Q: What is the target, and where does the binder sit?

A: It is a CoA-binding domain-containing protein from Clostridium, possibly one domain of it. The site combines a strand, a helix edge and loops, with hydrophobic side chains among acidic ones. The structures and binding effects described here all come from computation, not experiment.

Q: The target sequence is: MNLESIYSEEITWAVIGDILNKEKYAYKILKNFENKGYNVVGVTPYDEIDGEMKELKDIDLNIEGVNLCVSPSKGYENLFNDTNHKIKYVIAQPGARSEKIKELCKDRGIEYIEACTLVTLIKKNRI

The starting binder, a minibinder of 83 residues, is: DARMSLFFSLSRRQRRQFLIRVFNYATRRLRGAALKEFRRLIRRAMEGERRNVRRLLRFLRRNGFSLRTFRRLRRAVIRSSSQ

Co-folded model of the target and the binder:
């Protein structure tokens, strides 16, 4: 399934990354999701960053899709520790990709996709 | 009171979407004990029972979530649902 089709589904997304820093892709992805009316929440798995949800498993909502915008080791750890959600899609941004994440997704029946979410979201308003 | 009326004027699907936007808004702003209490309240409000929604909305009001913010989040849900 291509990314445009996935982003036509009405599911709830988590963006894992530094969502408070305007210079980071995670921030831009989250804002684009919000502006286009998507159901989205942020997960910022950095102890030194105050005030955000730190782990995917702690999100009290049903999360069906994940955008990974962190190092592969942090992304893997966050996904591995999540026993609470039935994740359908993991979209790994540049710099967030690894064979370990791909294998974890395969083992759990999650569709793992390496793509650029920001480019895809920008294009949807032009279609 | 006004918040309850505005919330329940939404469809069941729109109510869920609204609570998700509230979750994203609140978890980016609340800290410590307030965040822990919010997490309990939102979980129960997602079940849809009127009294749990009232408890959540009263909590949000006490924690500085203005009627303006409430209406902005509600409008965003209506707009995204497409008439």
């Amino acid at each position: 399934m291509n990314l445009e089709s996935i982003y036509s589904e009405e599911i709830t997304w988590a963006v894992i990354g530094d969502i408070l820093n305007k210079e980071k892709y995670a921030y831009k992805i989250l804002k684009n999701f919000e502006n286009k009316g998507y159901n989205v929440v942020g997960v910022t798995p950095y102890d030194e960053i105050d005030g955000e949800m730190k782990e995917l498993k702690d999100i009290d909502l049903n999360i069906e899709g994940v955008n990974l915008c962190v190092s592969p080791s942090k992304g893997y750890e966050n996904l591995f520790n999540d026993t609470n959600h039935k994740i359908k899609y993991v979209i790994a941004q540049p710099g967030a990709r690894s064979e370990k994440i791909k294998e974890l997704c395969k083992d759990r029946g999650i569709e793992y996709i390496e793509a650029c979410t920001l480019v895809t979201l920008i294009k949807k308003n032009r279609i | 009171d006004a918040r309850m009326s505005l919330f329940f004027s939404l469809s069941r699907r729109q109510r869920r979407q609204f609570l998700i936007r509230v979750f994203n808004y609140a978890t980016r702003r609340l800290r410590g004990a307030a965040l822990k209490e919010f997490r309990r309240l939102i979980r129960r409000a997602m079940e849809g029972e009127r009294r749990n929604v009232r408890r959540l909305l009263r909590f949000l009001r006490r924690n500085g979530f203005s009627l303006r913010t409430f209406r902005r989040l509600r409008r965003a849900v209506i707009r995204s649902s497409s008439q």

With this as the reference, step 1 changes binder phenylalanine 23 to glycine and arginine 28 to tyrosine. What happens?

A: Phe23 rests against target Val41, Ile59 and Leu61, while Arg28 touches target Ile19 and forms a salt bridge with Glu34. The variant ranks far lower, with no reliable docking. Glycine removes hydrophobic bulk and favors helices poorly, a plausible cause, though the replacements come together.

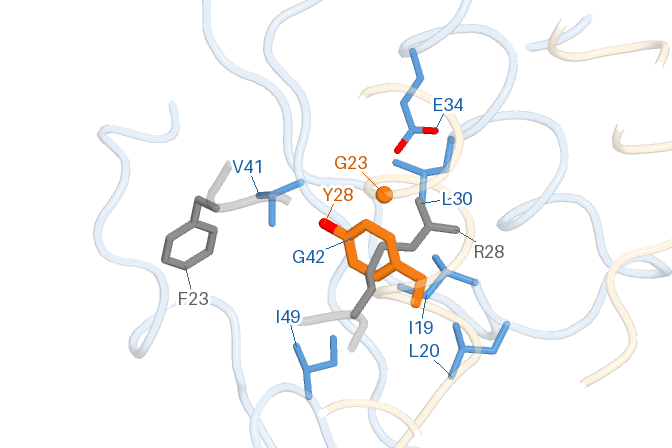
Phenylalanine 23 to glycine and arginine 28 to tyrosine near target Ile19, Glu34 and Val41, with old side chains gray, new ones orange and target residues blue. Dashes in these pictures mark polar contacts in a single prediction; a bond that most other predictions lack is treated as absent in the text.

Q: Step 2 takes asparagine 24 to phenylalanine and arginine 31 to leucine?

A: Asn24 hydrogen-bonds to target Glu34 and touches Val40 and Val41; Arg31 pairs with target Asp50. This is a far poorer predicted binder, and its placement is uncertain. Neither hydrophobic newcomer can supply those polar bonds.

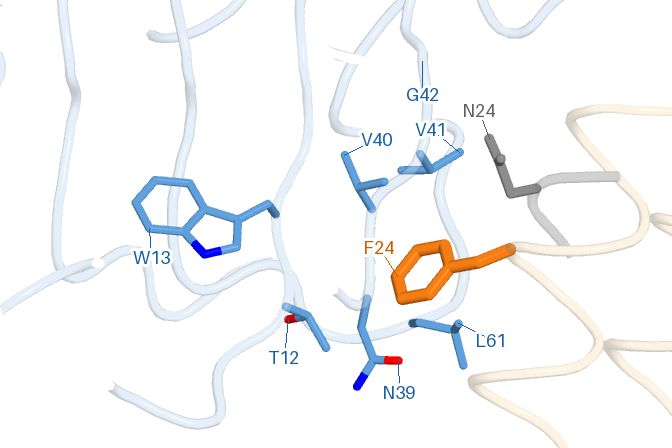
Asparagine 24 to phenylalanine beside target Val40, Val41 and Gly42.

Q: What about step 3, phenylalanine 23 to arginine and asparagine 24 to aspartate?

A: These neighbors both contact target Val41, with Asn24 also bonding to Glu34. The pair is predicted to be very harmful, and no dependable complex emerges. Arginine would bring charge into a hydrophobic patch, and aspartate might repel Glu34.

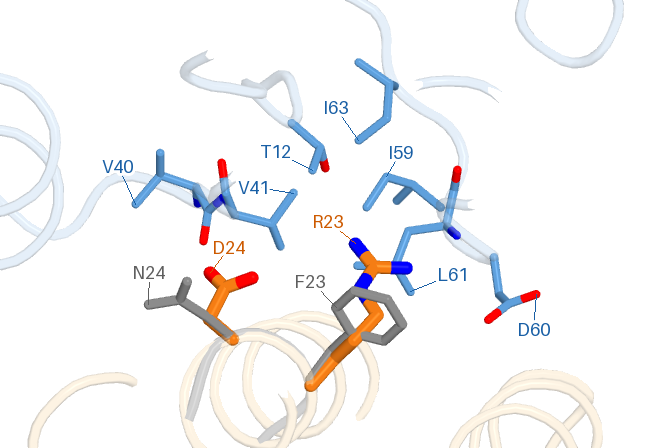
Phenylalanine 23 to arginine and asparagine 24 to aspartate, overlaid on the reference pose near target Val41, Ile59 and Leu61.

Q: Step 4 changes asparagine 24 to arginine and arginine 39 to phenylalanine.

A: Asn24 lies against the target strand. Arg39 touches target Met53, bonds to the Asp58 backbone and pairs with Asp60. The design ranks much lower and cannot be placed with confidence. Arginine may be too long for position 24, and phenylalanine cannot form the salt bridge.

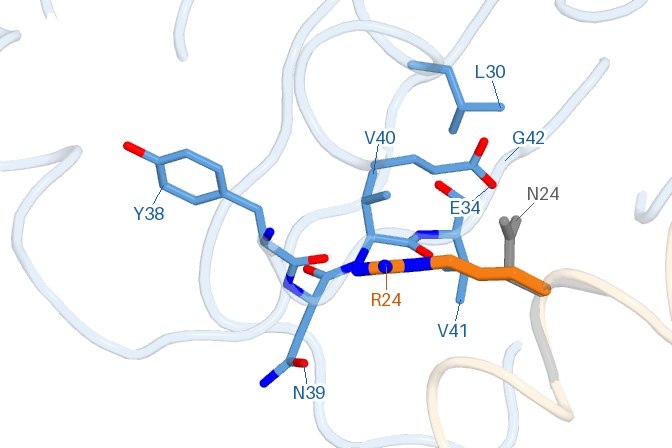
Asparagine 24 to arginine, overlaid on the reference pose near target Glu34, Val40 and Val41.

Q: And step 5, arginine 28 to glutamate with arginine 39 to alanine?

A: These arginines pair with target Glu34 and Asp60, respectively. The result is a much poorer predicted binder, without a settled position. Removing positive charge and adding negative charge probably suits this acidic surface badly.

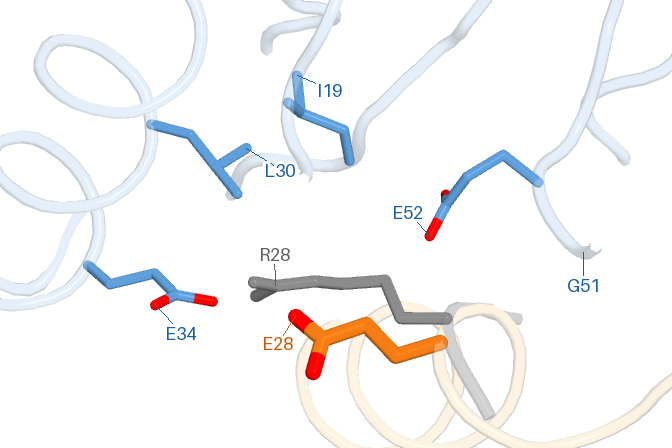
Arginine 28 to glutamate, overlaid on the reference pose near target Ile19 and Glu34.

Q: How does step 6 fare, with asparagine 24 to glutamate and arginine 31 to leucine?

A: The original residues bond to target Glu34 and Asp50. Replacing them is predicted to be very harmful, leaving the docking uncertain. Glutamate would put acid beside acid, while leucine gives up a salt bridge.

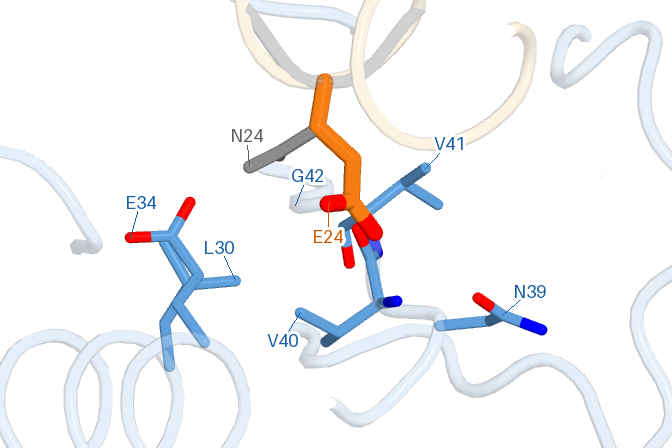
Asparagine 24 to glutamate, overlaid on the reference pose near target Glu34 and Val40.

Q: Step 7 combines arginine 13 to lysine with arginine 31 to tyrosine.

A: Arg13 pairs with target Glu10, and Arg31 with Asp50. The variant ranks lower. Lys13 keeps its salt bridge, whereas Tyr31 merely leans on target Gly51, so the lost charge pairing at 31 is the likelier cause.

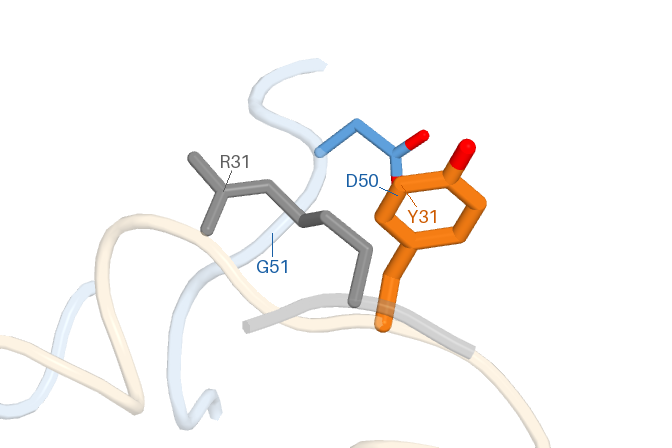
Arginine 31 to tyrosine beside target Asp50 and Gly51.

Q: What comes of step 8, arginine 21 to glutamate and phenylalanine 23 to leucine?

A: Arg21 only grazes target Glu34, Gly37 and Tyr38; Phe23 covers Val41, Ile59 and Leu61. The design ranks far lower, and the model finds no convincing fit. Leucine may underfill the patch, or glutamate may repel Glu34.

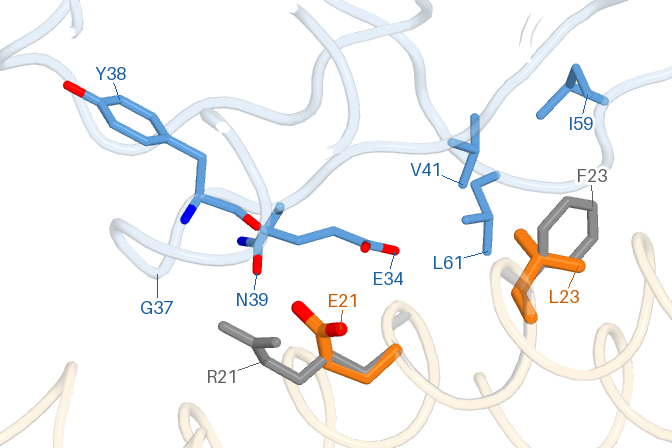
Arginine 21 to glutamate and phenylalanine 23 to leucine, overlaid on the reference pose near target Glu34, Val41 and Leu61.

Q: Step 9 takes isoleucine 20 to phenylalanine and leucine 30 to phenylalanine?

A: Ile20 touches target Asn39 and Leu61, and the binder's Leu30 has no lasting target contact. This is a far better predicted binder and becomes the reference. Phe20 keeps those partners and also reaches target Thr12 and Val41, while Phe30 stays off the interface. Broader coverage by the ring at 20 probably explains the gain, although it is not tested alone.

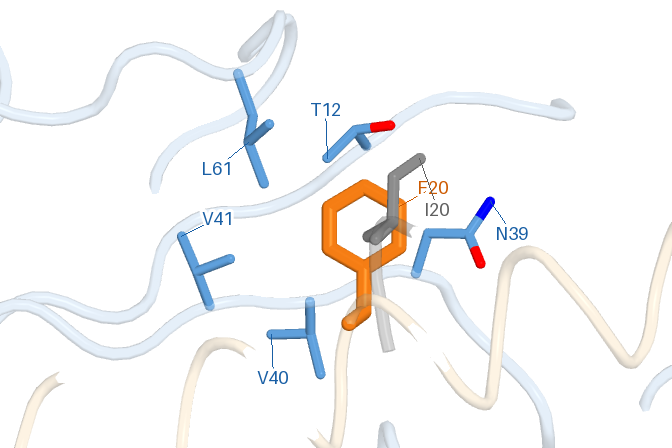
Isoleucine 20 to phenylalanine among target Thr12, Asn39, Val41 and Leu61.

Q: What of step 10, arginine 16 to glycine and leucine 35 to asparagine?

A: Arg16 brushes target Thr12 and Asn39, and Leu35 rests on target Glu52. The pair is predicted to be harmless, ranking about level, and is not kept. Both new residues make only faint contact, suggesting that these positions contribute little here.

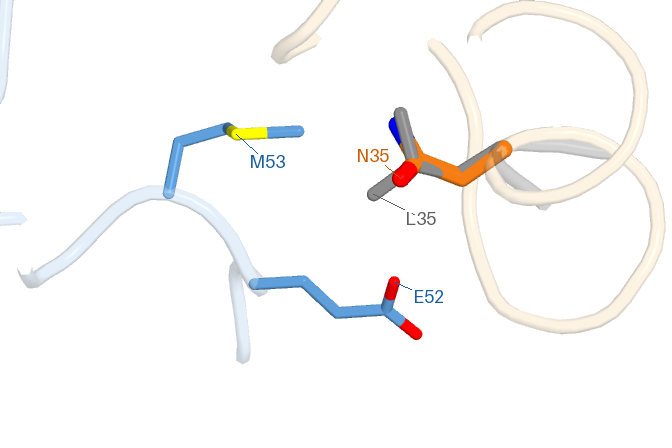
Leucine 35 to asparagine near target Glu52 and Met53.

Q: Step 11 changes threonine 27 to valine and serine 80 to alanine.

A: In the reference, Thr27 touches target Met53 and Ser80 touches target Asn35. The variant ranks higher and is carried forward. Both partners stay the same, and binder Arg28 gains a hydrogen bond to the target's Gly42 backbone. Valine may suit the nonpolar methionine better, and both replacements may steady their helices, but the credit cannot be divided.

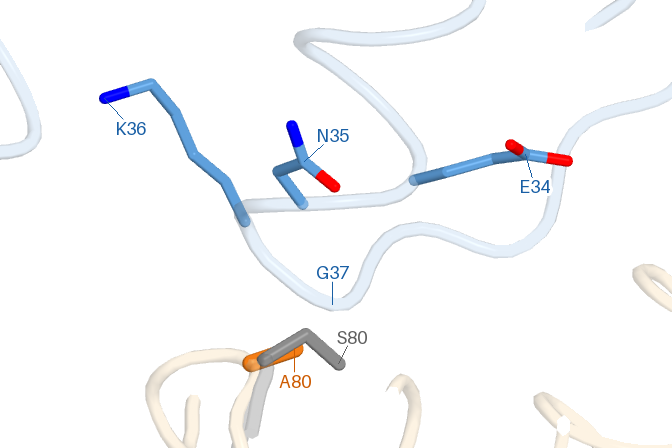
Serine 80 to alanine beside target Asn35 and Gly37.

Q: And step 12, arginine 28 to tyrosine with serine 82 to glutamine?

A: Arg28 now touches target Leu20 and bonds to the Gly42 backbone; Ser82 has no regular partner. The combination is predicted to be helpful and becomes the reference. Tyr28 nestles among target Ile19, Leu20, Thr44, Asp47 and Met53, bonding to the backbones of Gly42 and Thr44. Gln82 makes no steady contact, and binder Arg31 trades its Asp50 salt bridge for contact with target Ile49.

Tyrosine's mix of ring packing and hydrogen bonding is the likely benefit. That points to Gly23 as the trouble in step 1, although the background differs.

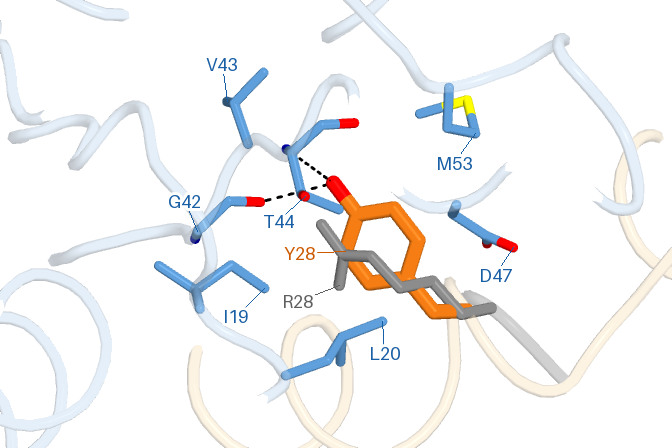
Arginine 28 to tyrosine among target Ile19, Leu20, Gly42, Thr44 and Met53.

Q: Step 13 brings asparagine 24 to arginine and leucine 35 to isoleucine.

A: Here Asn24 bonds to target Glu34 and the Val40 and Gly42 backbones, and touches Leu30 and Val41. Leu35 lies on target Glu52 and Met53. The variant is a far poorer predicted binder, lacking a trustworthy pose. Since position 35 tolerates a replacement in step 10, arginine probably disrupts the close fit at 24.

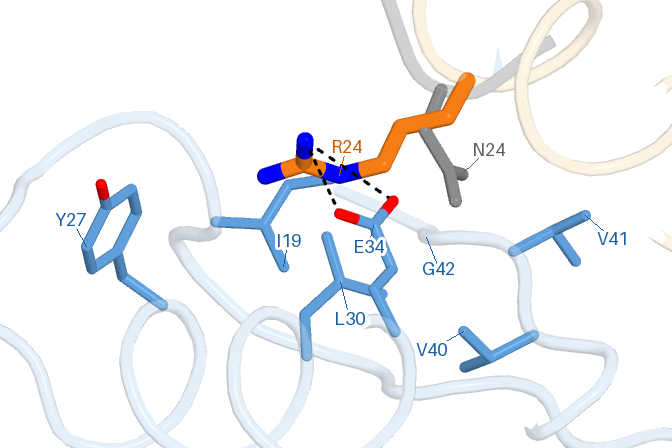
Asparagine 24 to arginine near target Leu30, Glu34, Val40 and Gly42.

Q: How about step 14, arginine 13 to methionine and asparagine 24 to glutamine?

A: Arg13 pairs with target Glu10, and Asn24 links the target's helix and strand. The design ranks far lower. Met13 hardly reaches Glu10, Gln24 keeps only the Gly42 bond, and binder Tyr28 loses target Thr44. Even one extra methylene appears to misplace the amide, though the lost salt bridge may contribute.

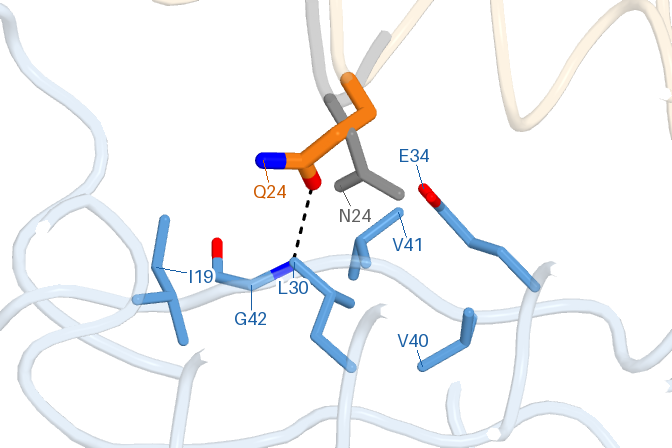
Asparagine 24 to glutamine near target Glu34, Val40 and Gly42.

Q: Step 15 takes tyrosine 28 to threonine and alanine 80 to glutamine?

A: Tyr28 spans target Ile19, Leu20, Thr44, Asp47 and Met53, with backbone bonds too; Ala80 touches target Asn35. These replacements are predicted to be very harmful. Thr28 retains only Leu20, while the Gln80 backbone bonds to target Arg126. Threonine is probably too short to do the ring's work.

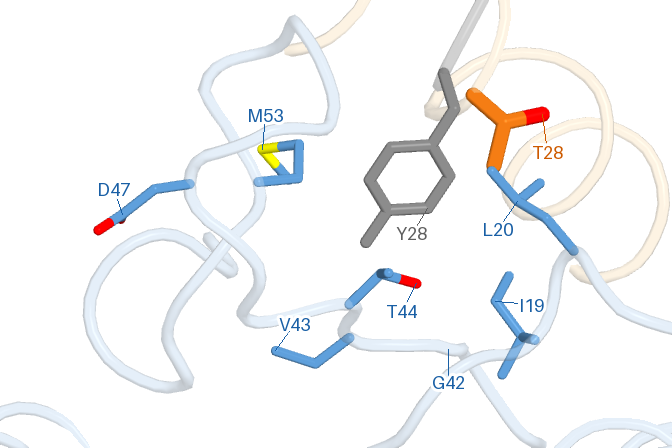
Tyrosine 28 to threonine near target Leu20, Gly42 and Thr44.

Q: What follows in step 16, from arginine 13 to leucine and arginine 39 to leucine?

A: Arg13 pairs with target Glu10, while Arg39 engages target Met53, Asp58 and Asp60. The outcome is a poorer predicted binder. Leu13 loses contact and Leu39 just skims Met53. Binder Arg43 picks up Asp60, apparently without making up for the lost bonds.

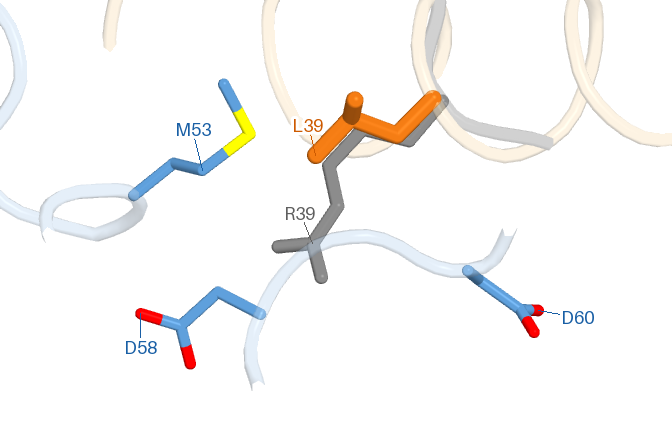
Arginine 39 to leucine near target Met53, Asp58 and Asp60.

Q: Step 17 changes arginine 21 to tyrosine and glutamine 83 to isoleucine.

A: Arg21 now engages target Glu34 through a salt bridge and a backbone hydrogen bond. Gln83 lightly touches target Asn35, Lys36 and Asn125. The variant ranks lower. Tyr21 preserves the backbone bond but loses the charge pairing, the likely cost; Ile83 settles against target Arg126.

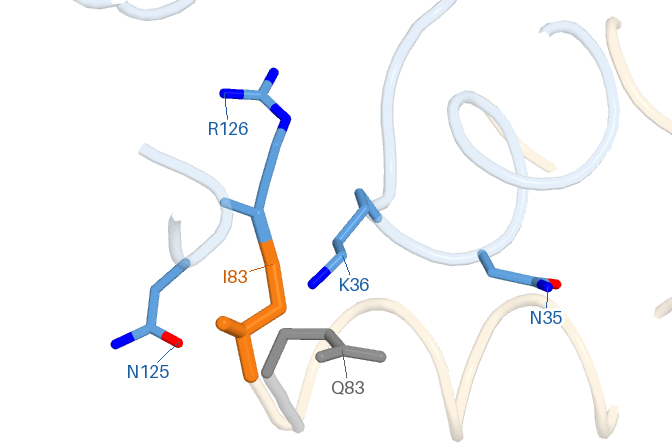
Glutamine 83 to isoleucine near target Asn35, Lys36, Asn125 and Arg126.

Q: And step 18, arginine 13 to leucine with asparagine 24 to serine?

A: Arg13 holds target Glu10, and Asn24 bonds to target Glu34, Val40 and Gly42. This design ranks much lower, with no clear docking. Leu13 also appears in the milder loss of step 16, so suspicion falls on serine, probably too short to bridge those partners.

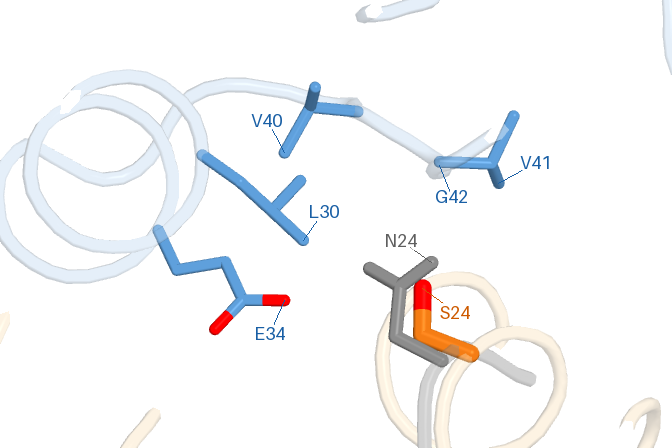
Asparagine 24 to serine near target Glu34, Val40 and Gly42.

Q: What does step 19 do, with glutamine 17 to arginine and leucine 35 to histidine?

A: Gln17 touches target Gly37 and bonds to its backbone, while Leu35 contacts target Glu52 and Met53. The ranking is essentially unchanged, so the reference stays. Arg17 keeps Gly37 and pairs with target Glu10, His35 keeps Met53, and binder Lys36 pairs with Glu52. The contacts do not explain why these added salt bridges bring no gain.

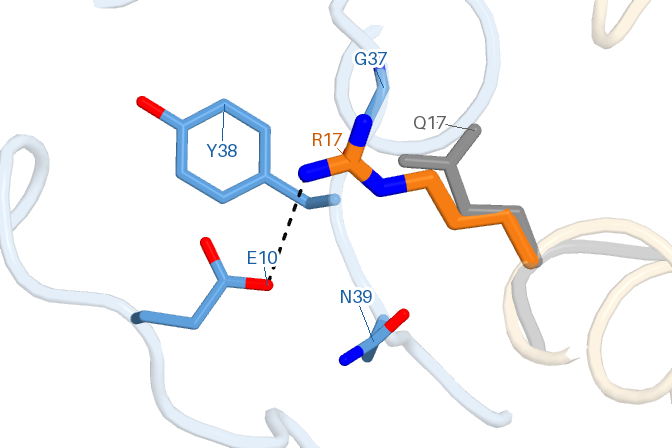
Glutamine 17 to arginine near target Glu10 and Gly37.

Q: Which design is best overall?

A: The one from step 12, a far better predicted binder than the start, with a confidently modelled interface. It carries Phe20, Val27, Tyr28, Phe30, Ala80 and Gln82.

Its sequence is: DARMSLFFSLSRRQRRQFLFRVFNYAVYRFRGAALKEFRRLIRRAMEGERRNVRRLLRFLRRNGFSLRTFRRLRRAVIRASQQ

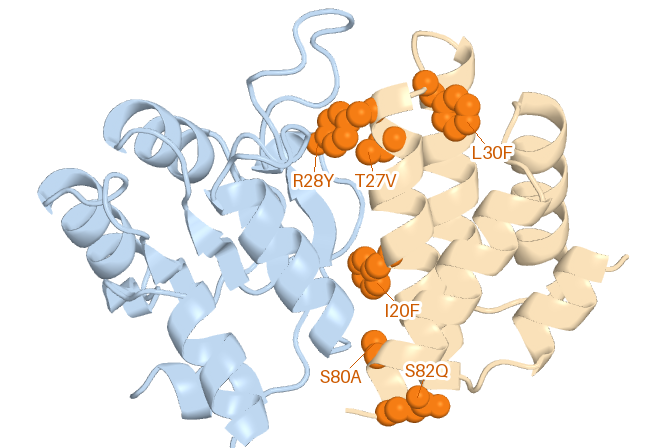
The final complex, with the target pale blue, the binder pale orange and side chains differing from the start as orange spheres.

Q: What does this target want from a binder?

A: The predictions favor a central helix with aromatic rings around a precisely fitting amide. Binder Phe20 and Phe23 cover the patch around target Val41 and Leu61. Asn24 bonds to target Glu34 and the strand backbone, Val27 meets target Met53, and Tyr28 combines packing with backbone bonds at target Gly42 and Thr44.

Around this core, they favor arginines at binder positions 13, 21, 31 and 39, facing target Glu10, Glu34, Asp47 and Asp60. Positions 16, 17 and 35 appear more forgiving.

They disfavor replacing Asn24 or Phe23, since every such variant ranks far lower, as well as shrinking Tyr28, placing acids near target Glu34, or exchanging salt-bridging arginines for uncharged residues. Because the replacements come in pairs, each individual preference remains an inference.